# Antibody Fv variants against a Ferrovibrio DUF3293 domain-containing protein

Target, the DUF3293 domain-containing protein from Ferrovibrio (residues written without a prefix): MRGYRATTYAVTLPAKNHIDCEMLGLRLDENSPQADTFLKTVKAQSITCLNAWNPQSRVLNVTRNMAAHQRLRRDLAGYTALPHLGVPDRSTWRPEPGFAVLDLETEKAMALAQRHGQFGIVRYERGGIAELILTRLALK

Starting Fv (heavy chain H: and light chain L:, each numbered sequentially): VH: QVQLVQSGAEVKKPGASVKVSCKASGYTFTSDLMNWVRQAPGQGLEWMGDIRLEDGDTQYDKKFQGRVTMTRDTSISTAYMELSRLRSDDTAVYYCAREVLGDDSGSREYVWGQGTTVTVSS VL: DIQMTQSPSFLSASVGDRVTITCRASQGIGIFLAWYQQKPEKAPKRLIYAANRLDSGVPSRFSGSGSGTEFTLTISSLQPEDFATYYCQQLWDLSQTFGQGTKLEIK

A model of the two together, with the target as the first chain:
């Protein structure tokens, strides 16, 4: 729980040009005018951040984590998915790659997180705040 | 020492279909993805799609959506790629390829079939 | 689809040279990049996965670097068997697209 609050949930926004992508950072319990503007621009209501990296917080080798990431990408077929990176405040933790998914329903997001051994998702609705929603794995 | 052995060369007329097989040996046909990649003469590699061998779930590059069908038969450890409504620019070598996991520590190698030459000419 | 752009498209070099090939992704792909070598009339061979990890049996003169959108493949001291075409591939998205290739020729 404390680790999730000590993390910036970075989203790489689609490039308007070919060189630099704009980054959106979400923090739990905070609003984000940048996220609201982006969501309004692309006519979406929500962003949901989830990943498949290191299931149950167990460090896996990169090949297994890449395979899990690719399975999650396929499970998200039909949704707009943007690059997501969970960036811990502490430099001793490695960032975890994942997906920032537009208009993913909370029930489906939770089912995917559970399937991929994740303890929670981060969801931001336009006009709201970034919220952590815990899976059953987090509740035991 | 996984091997992927593909079916032999094919010559087809425009408008026909071709179905290429890819048989795995030395490895249990498992849950991993089988990729299909083609290469036109003198050109680069082009990813066509993949199939998850466990359940047959497919993902196709949009260039081939509607013309390509990937299937598998787990009982004979064989994957298939079928391309319909062939055009002369479909002339290429078609490869199957997959990551092979040697143990729980992850991938040890990436294995390619020998390639299947498909020539489309009138 | 994520477009992968390699540079240069053609490179002429001598045995013993240090060679660098660059690959750029049209959006961030993290470390989800592989490098392949292909010799004429042969299937490709994977050299590097996860941007910078050597595949089994690949000589240590090959190295990869980069993350996000910019990646490089380096051959520290070119050998006669290294004259080939090199491809990058992104593995982040549904379509796992290749770069257009870099042909490395003997000078």

All structures and effects on binding below are computed predictions, presumably sensible estimates but never measured.

Round 1. In the H:S31D variant, predicted recognition of the target was intact. H:S31 in CDR-H1 had no consistent partner, whereas the aspartate formed a salt bridge with R71. Elsewhere, L:S26 came to rest against H18 and made a backbone hydrogen bond to it. These additions brought no evident gain, and the starting Fv remained the parent sequence.

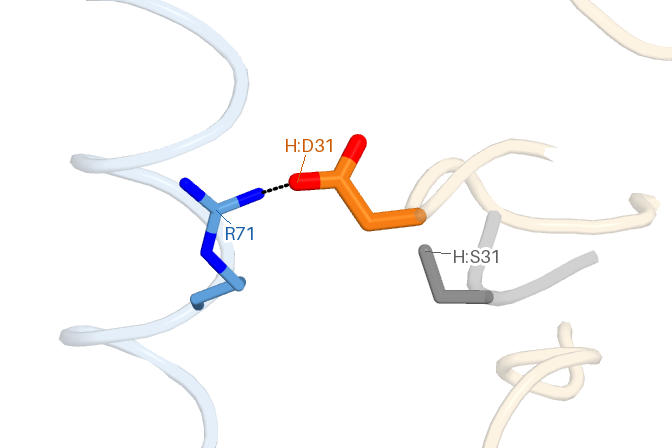
H:S31D beside R71, with the old side chain in gray, the new one in orange and the target in blue. In every panel, a dashed line is a polar contact in that particular model; the text goes by what most predictions agree on, which may be fewer bonds.

Round 2. Once H:Q59D was introduced, the Fv was predicted to bind more loosely. H:Q59 in CDR-H2 had only grazed R74 and A77, and with aspartate there the Fv could not be placed reliably on the target. Such light contacts did not explain the loss, particularly for an acid introduced near an arginine. The glutamine was kept.

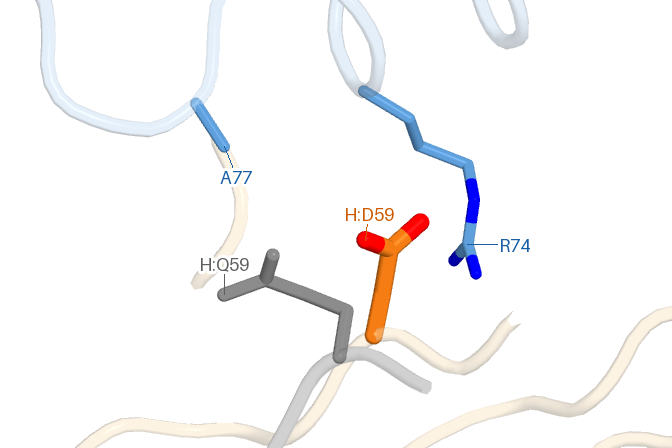
H:Q59D near R74 and A77, with the variant laid onto the parent's pose.

Round 3. The expected effect of L:L94P on affinity was detrimental. L:L94 in CDR-L3 had lain against R73, R74 and A77, while the proline variant had no dependable binding mode. Proline probably lacked the reach to cover this patch and may also have bent the loop. The replacement was dropped.

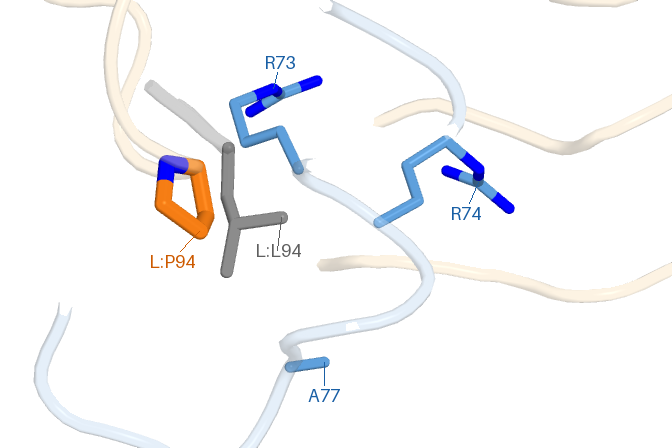
L:L94P with R73, R74 and A77 of the target.

Round 4. The short version for L:W92Q: likely worse binding. The CDR-L3 tryptophan had nestled against H69, L82, P83 and F99, and glutamine left the complex uncertain. A smaller, polar amide was presumably a poor substitute for a broad aromatic ring on this largely nonpolar surface. The parent sequence stood.

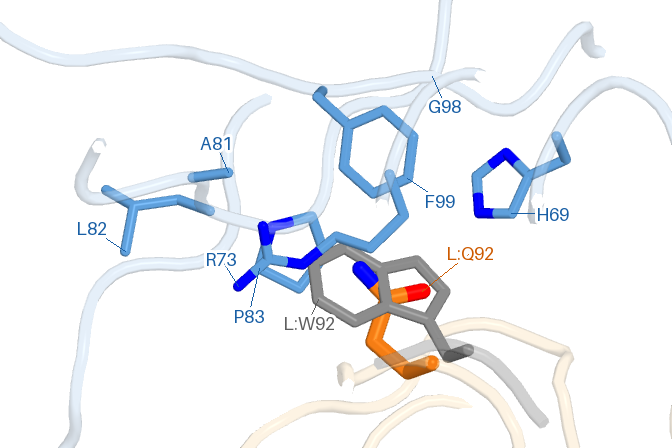
L:W92Q among target residues including H69, L82, P83 and F99.

Round 5. In the H:R108N variant, predicted recognition of the target was far better. H:R108 in CDR-H3 had made no lasting contact, but the asparagine sat against T63 and hydrogen-bonded to it, and H:L101 also settled onto T63. The short, neutral amide seemed to suit the threonine, and removing a positive charge may have eased the approach to a helix bearing R64, R71, R73 and R74. This variant became the parent sequence.

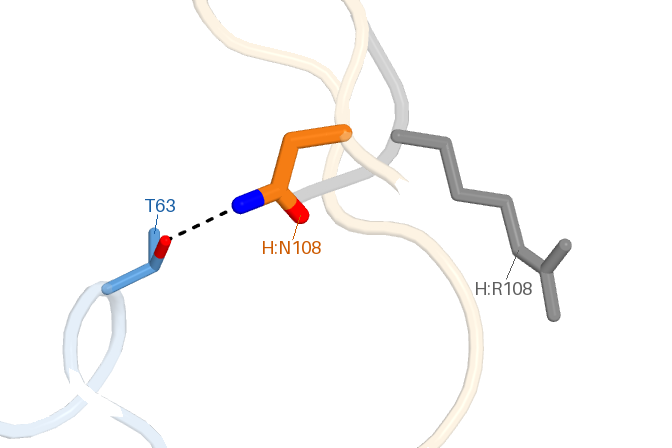
H:R108N next to T63 of the target.

Round 6. With L:D93P in place, the Fv was expected to hold the target far more loosely. L:D93 in CDR-L3 had formed a salt bridge with R73, and no trustworthy arrangement emerged with proline. The replacement both removed the charge and constrained the backbone, either of which could have mattered. It was not carried forward.

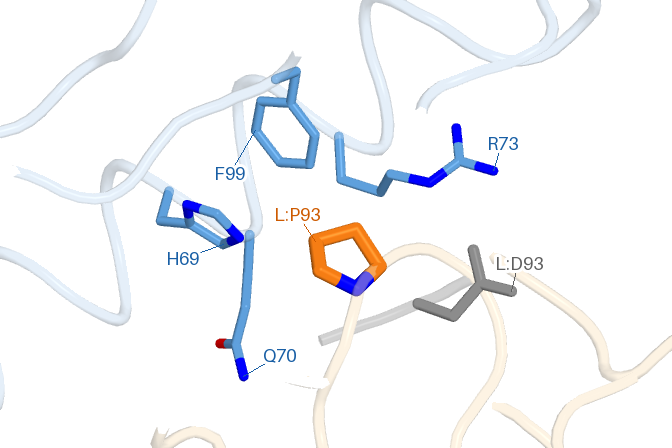
L:D93P overlaid on the parent's pose, with H69, Q70, R73 and F99.

Round 7. The computed effect of L:W92V on affinity was strongly detrimental. In the current parent sequence, L:W92 hydrogen-bonded to H69 and covered H69, A81, L82, P83 and F99. With valine, the position of the Fv was unresolved, suggesting that nonpolar character was not enough without the size of the indole. The tryptophan stayed.

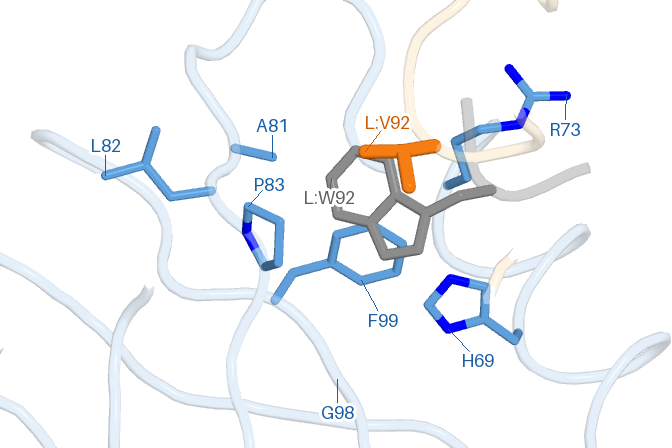
L:W92V facing H69, A81, L82, P83 and F99.

Round 8. In short, L:W92E likely made binding far worse. The tryptophan's hydrogen bond and broad packing gave way to a poorly defined complex. Although R73 lay nearby, this position mainly faced nonpolar residues, where burying a carboxylate would probably be costly. The parent sequence was unchanged.

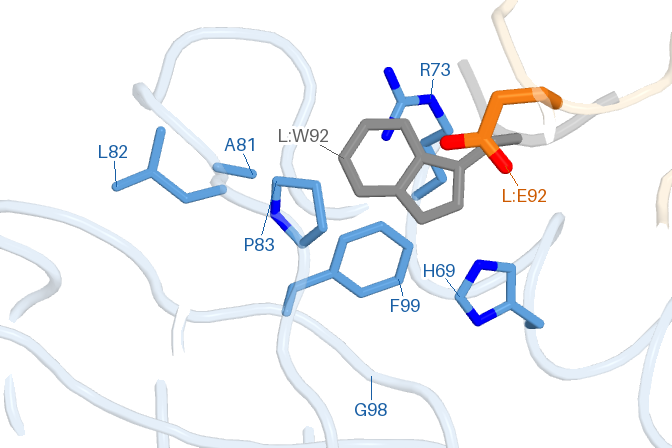
L:W92E with H69, R73, L82, P83 and F99 around it.

Round 9. In the L:D93Y variant, modelled recognition of the target was far poorer. Tyrosine could not reproduce the aspartate's salt bridge to R73, and the Fv found no convincing orientation. Since tyrosine does not restrict the backbone as proline does, the lost charge was the simplest explanation common to both, though bulk may have contributed here. The aspartate was retained.

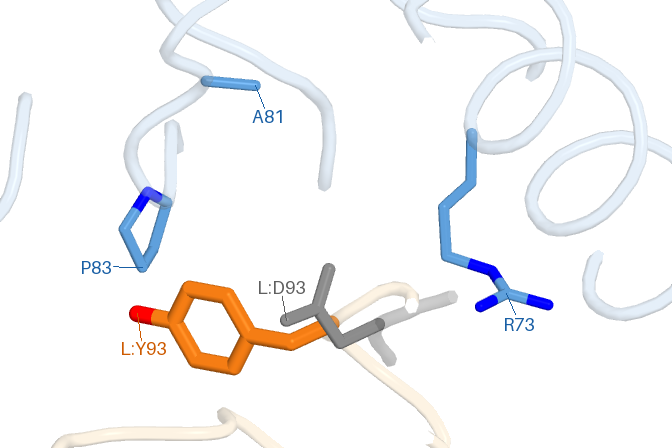
L:D93Y near R73, A81 and P83.

Round 10. Once L:L91H was introduced, the Fv was predicted to bind about as before. L:L91 in CDR-L3 had made a backbone hydrogen bond to Q70, whereas histidine only brushed that residue. This position appeared more tolerant than its neighbors in the loop, but with no clear gain the parent sequence kept its leucine.

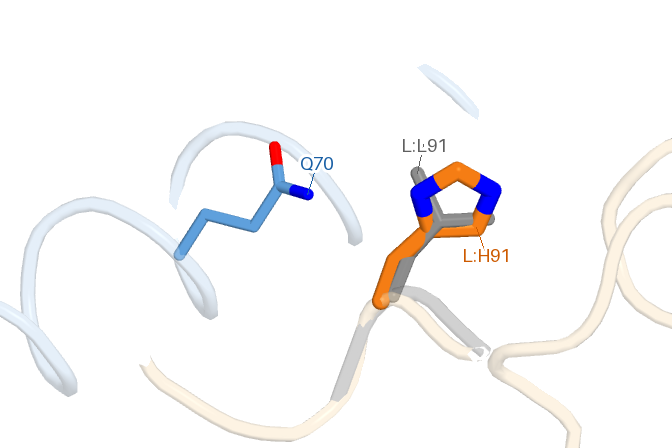
L:L91H beside Q70 of the target.

Round 11. The predicted effect of L:W92T on affinity was severely detrimental. The threonine variant could not be positioned with any certainty. Threonine can form hydrogen bonds, but like valine it was probably too short to span the surface from H69 to P83 and F99 that the tryptophan had covered. It was set aside.

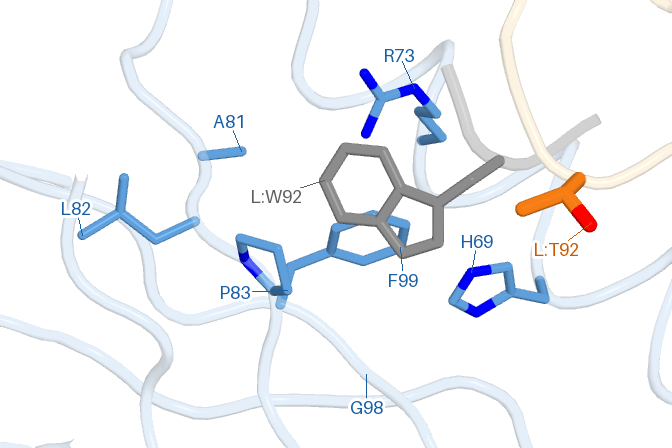
L:W92T opposite H69, A81, L82, P83 and F99.

Round 12. The short version for L:A50I: likely much worse binding. L:A50 in CDR-L2 had rested against V62, and isoleucine yielded no reliable complex. Both side chains are nonpolar, so the likely problem was space, with a branched chain crowding a spot that accommodated a methyl group. The alanine was kept.

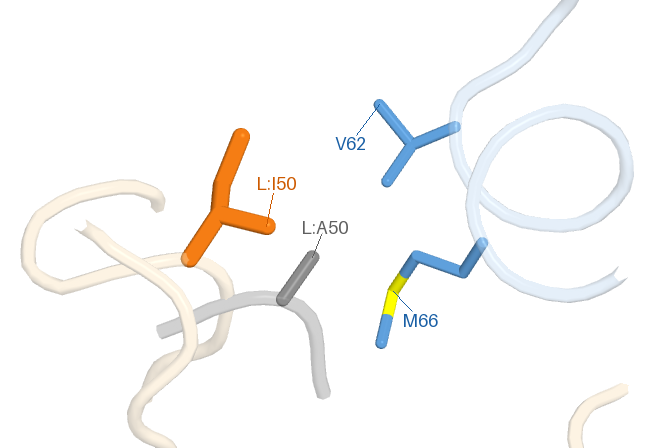
L:A50I next to V62 and M66.

Round 13. In the H:V100D variant, predicted recognition of the target was better. H:V100 in CDR-H3 had no regular contact, and the aspartate itself only skimmed T63. Elsewhere, H:S31 gained a hydrogen bond to R64, H:D57 gained a backbone hydrogen bond to R71, and H:D50 switched its salt bridge from R74 to R71. H:R52 no longer lay close to the like-charged R74, though it now sat near R71. The benefit may therefore have been indirect, arising from this rearrangement or from a better charge match with the basic helix. The variant, which retained H:R108N, became the parent sequence.

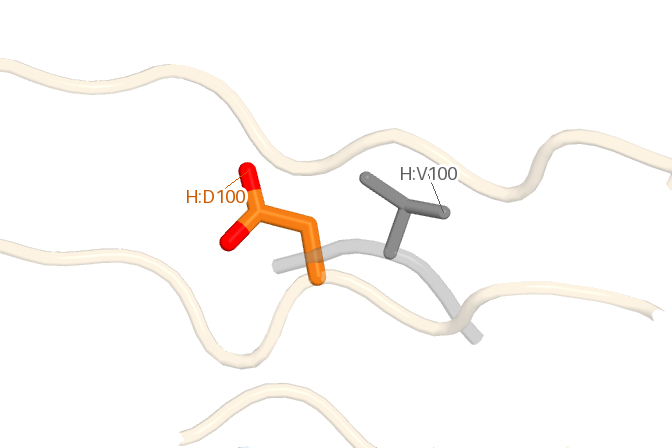
H:V100D, with no target residue close enough to be drawn.

Round 14. With L:W92V placed in the new parent sequence, the Fv was expected to bind far more loosely. The tryptophan had lain across H69, A81, L82, P83 and F99, while valine made only glancing contact with Q70 and R73. The Fv shifted on the target and the L:D93 salt bridge to R73 disappeared, suggesting that the tryptophan also helped hold its neighbor in position. The replacement was discarded.

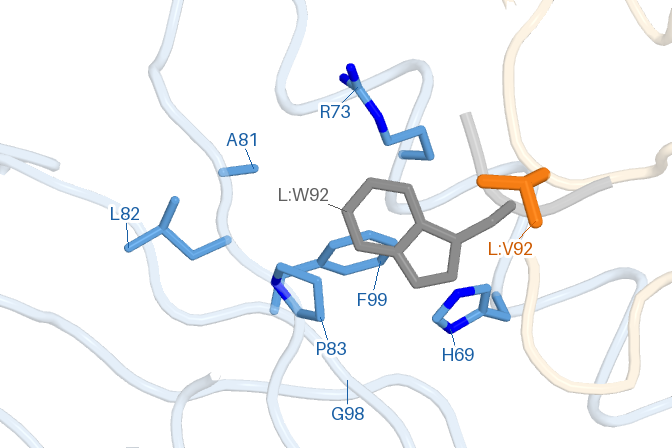
L:W92V with H69, R73, A81, L82, P83 and F99.

Round 15. The expected effect of H:Q59H on affinity was detrimental. By now H:Q59 leaned on both R71 and R74, but histidine reached only R74. The H:D50 salt bridge returned from R71 to R74, and H:S31 lost its hydrogen bond to R64. In exchange, H:D57 gained a backbone hydrogen bond to R74, H:N108 pressed against T63, and H:R52 was no longer near R71. These changes apparently did not make up for the partial undoing of the round 13 arrangement, and the glutamine stayed.

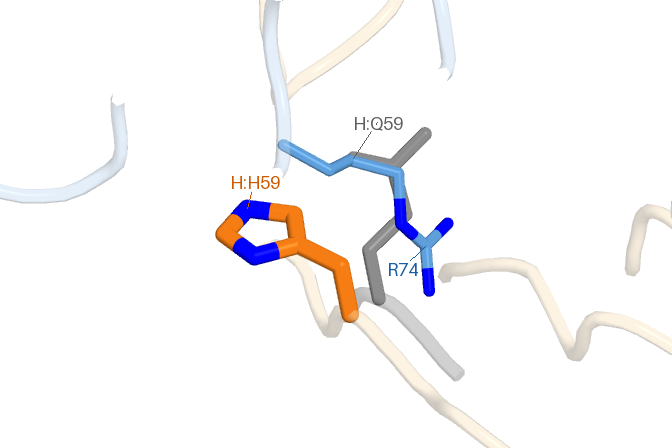
H:Q59H beside R74, with the parent laid onto the variant's pose.

Round 16. In short, L:D93P again likely made binding far worse. L:D93 was still paired with R73 in the parent sequence, and proline once more left the binding mode undetermined. The extra acid at H:D100 evidently could not stand in for this local pairing, and the replacement was not kept.

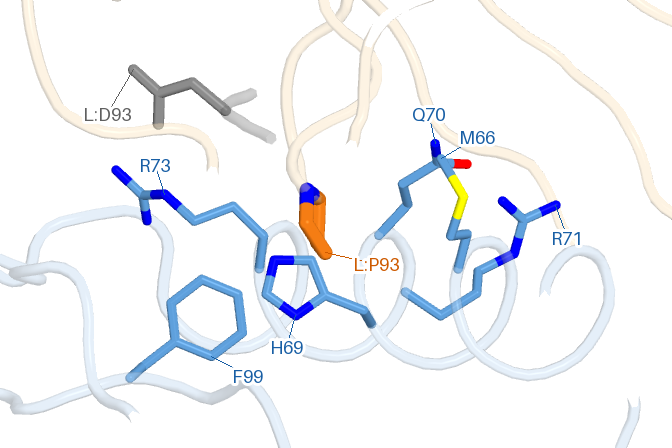
L:D93P superposed on the parent's pose, with M66, H69, Q70, R71, R73 and F99.

The best design overall was H:V100D+H:R108N. It was predicted to bind far better than the starting Fv, with moderate confidence in the modelled interface.

Final sequence: VH: QVQLVQSGAEVKKPGASVKVSCKASGYTFTSDLMNWVRQAPGQGLEWMGDIRLEDGDTQYDKKFQGRVTMTRDTSISTAYMELSRLRSDDTAVYYCAREDLGDDSGSNEYVWGQGTTVTVSS VL: DIQMTQSPSFLSASVGDRVTITCRASQGIGIFLAWYQQKPEKAPKRLIYAANRLDSGVPSRFSGSGSGTEFTLTISSLQPEDFATYYCQQLWDLSQTFGQGTKLEIK

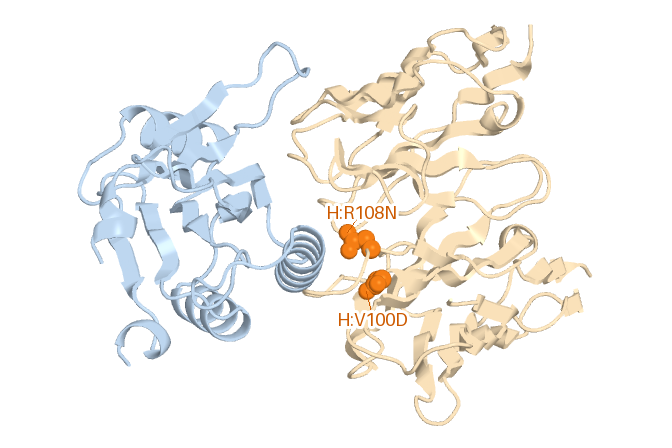
The whole final complex, with the target in pale blue, the Fv in pale orange and the side chains of H:V100D+H:R108N as orange spheres.

Against this target, the predictions favored a binder anchored by CDR-L3. That meant a large aromatic side chain at L:W92 for the patch around H69, L82, P83 and F99, an acid at L:D93 for R73, and an aliphatic side chain at L:L94 long enough to lie along R73, R74 and A77. They also favored keeping L:A50 small opposite V62. L:F32 contacted W53, M66, H69 and P97, although it was never varied.

On the heavy chain, the predictions favored a short, neutral hydrogen-bonding residue at H:N108 facing T63, an acid at H:D100, and glutamine at H:Q59 against R71 and R74, the arginines engaged by the acids of CDR-H2. Negative charge helped only in a suitable place, since H:S31D made no clear difference and both H:Q59D and L:W92E lowered predicted binding. The replacements to avoid were smaller residues at L:W92, loss of the acid at L:D93, proline at L:D93 or L:L94, added bulk at L:A50, aspartate or histidine at H:Q59, and a return to arginine at H:N108.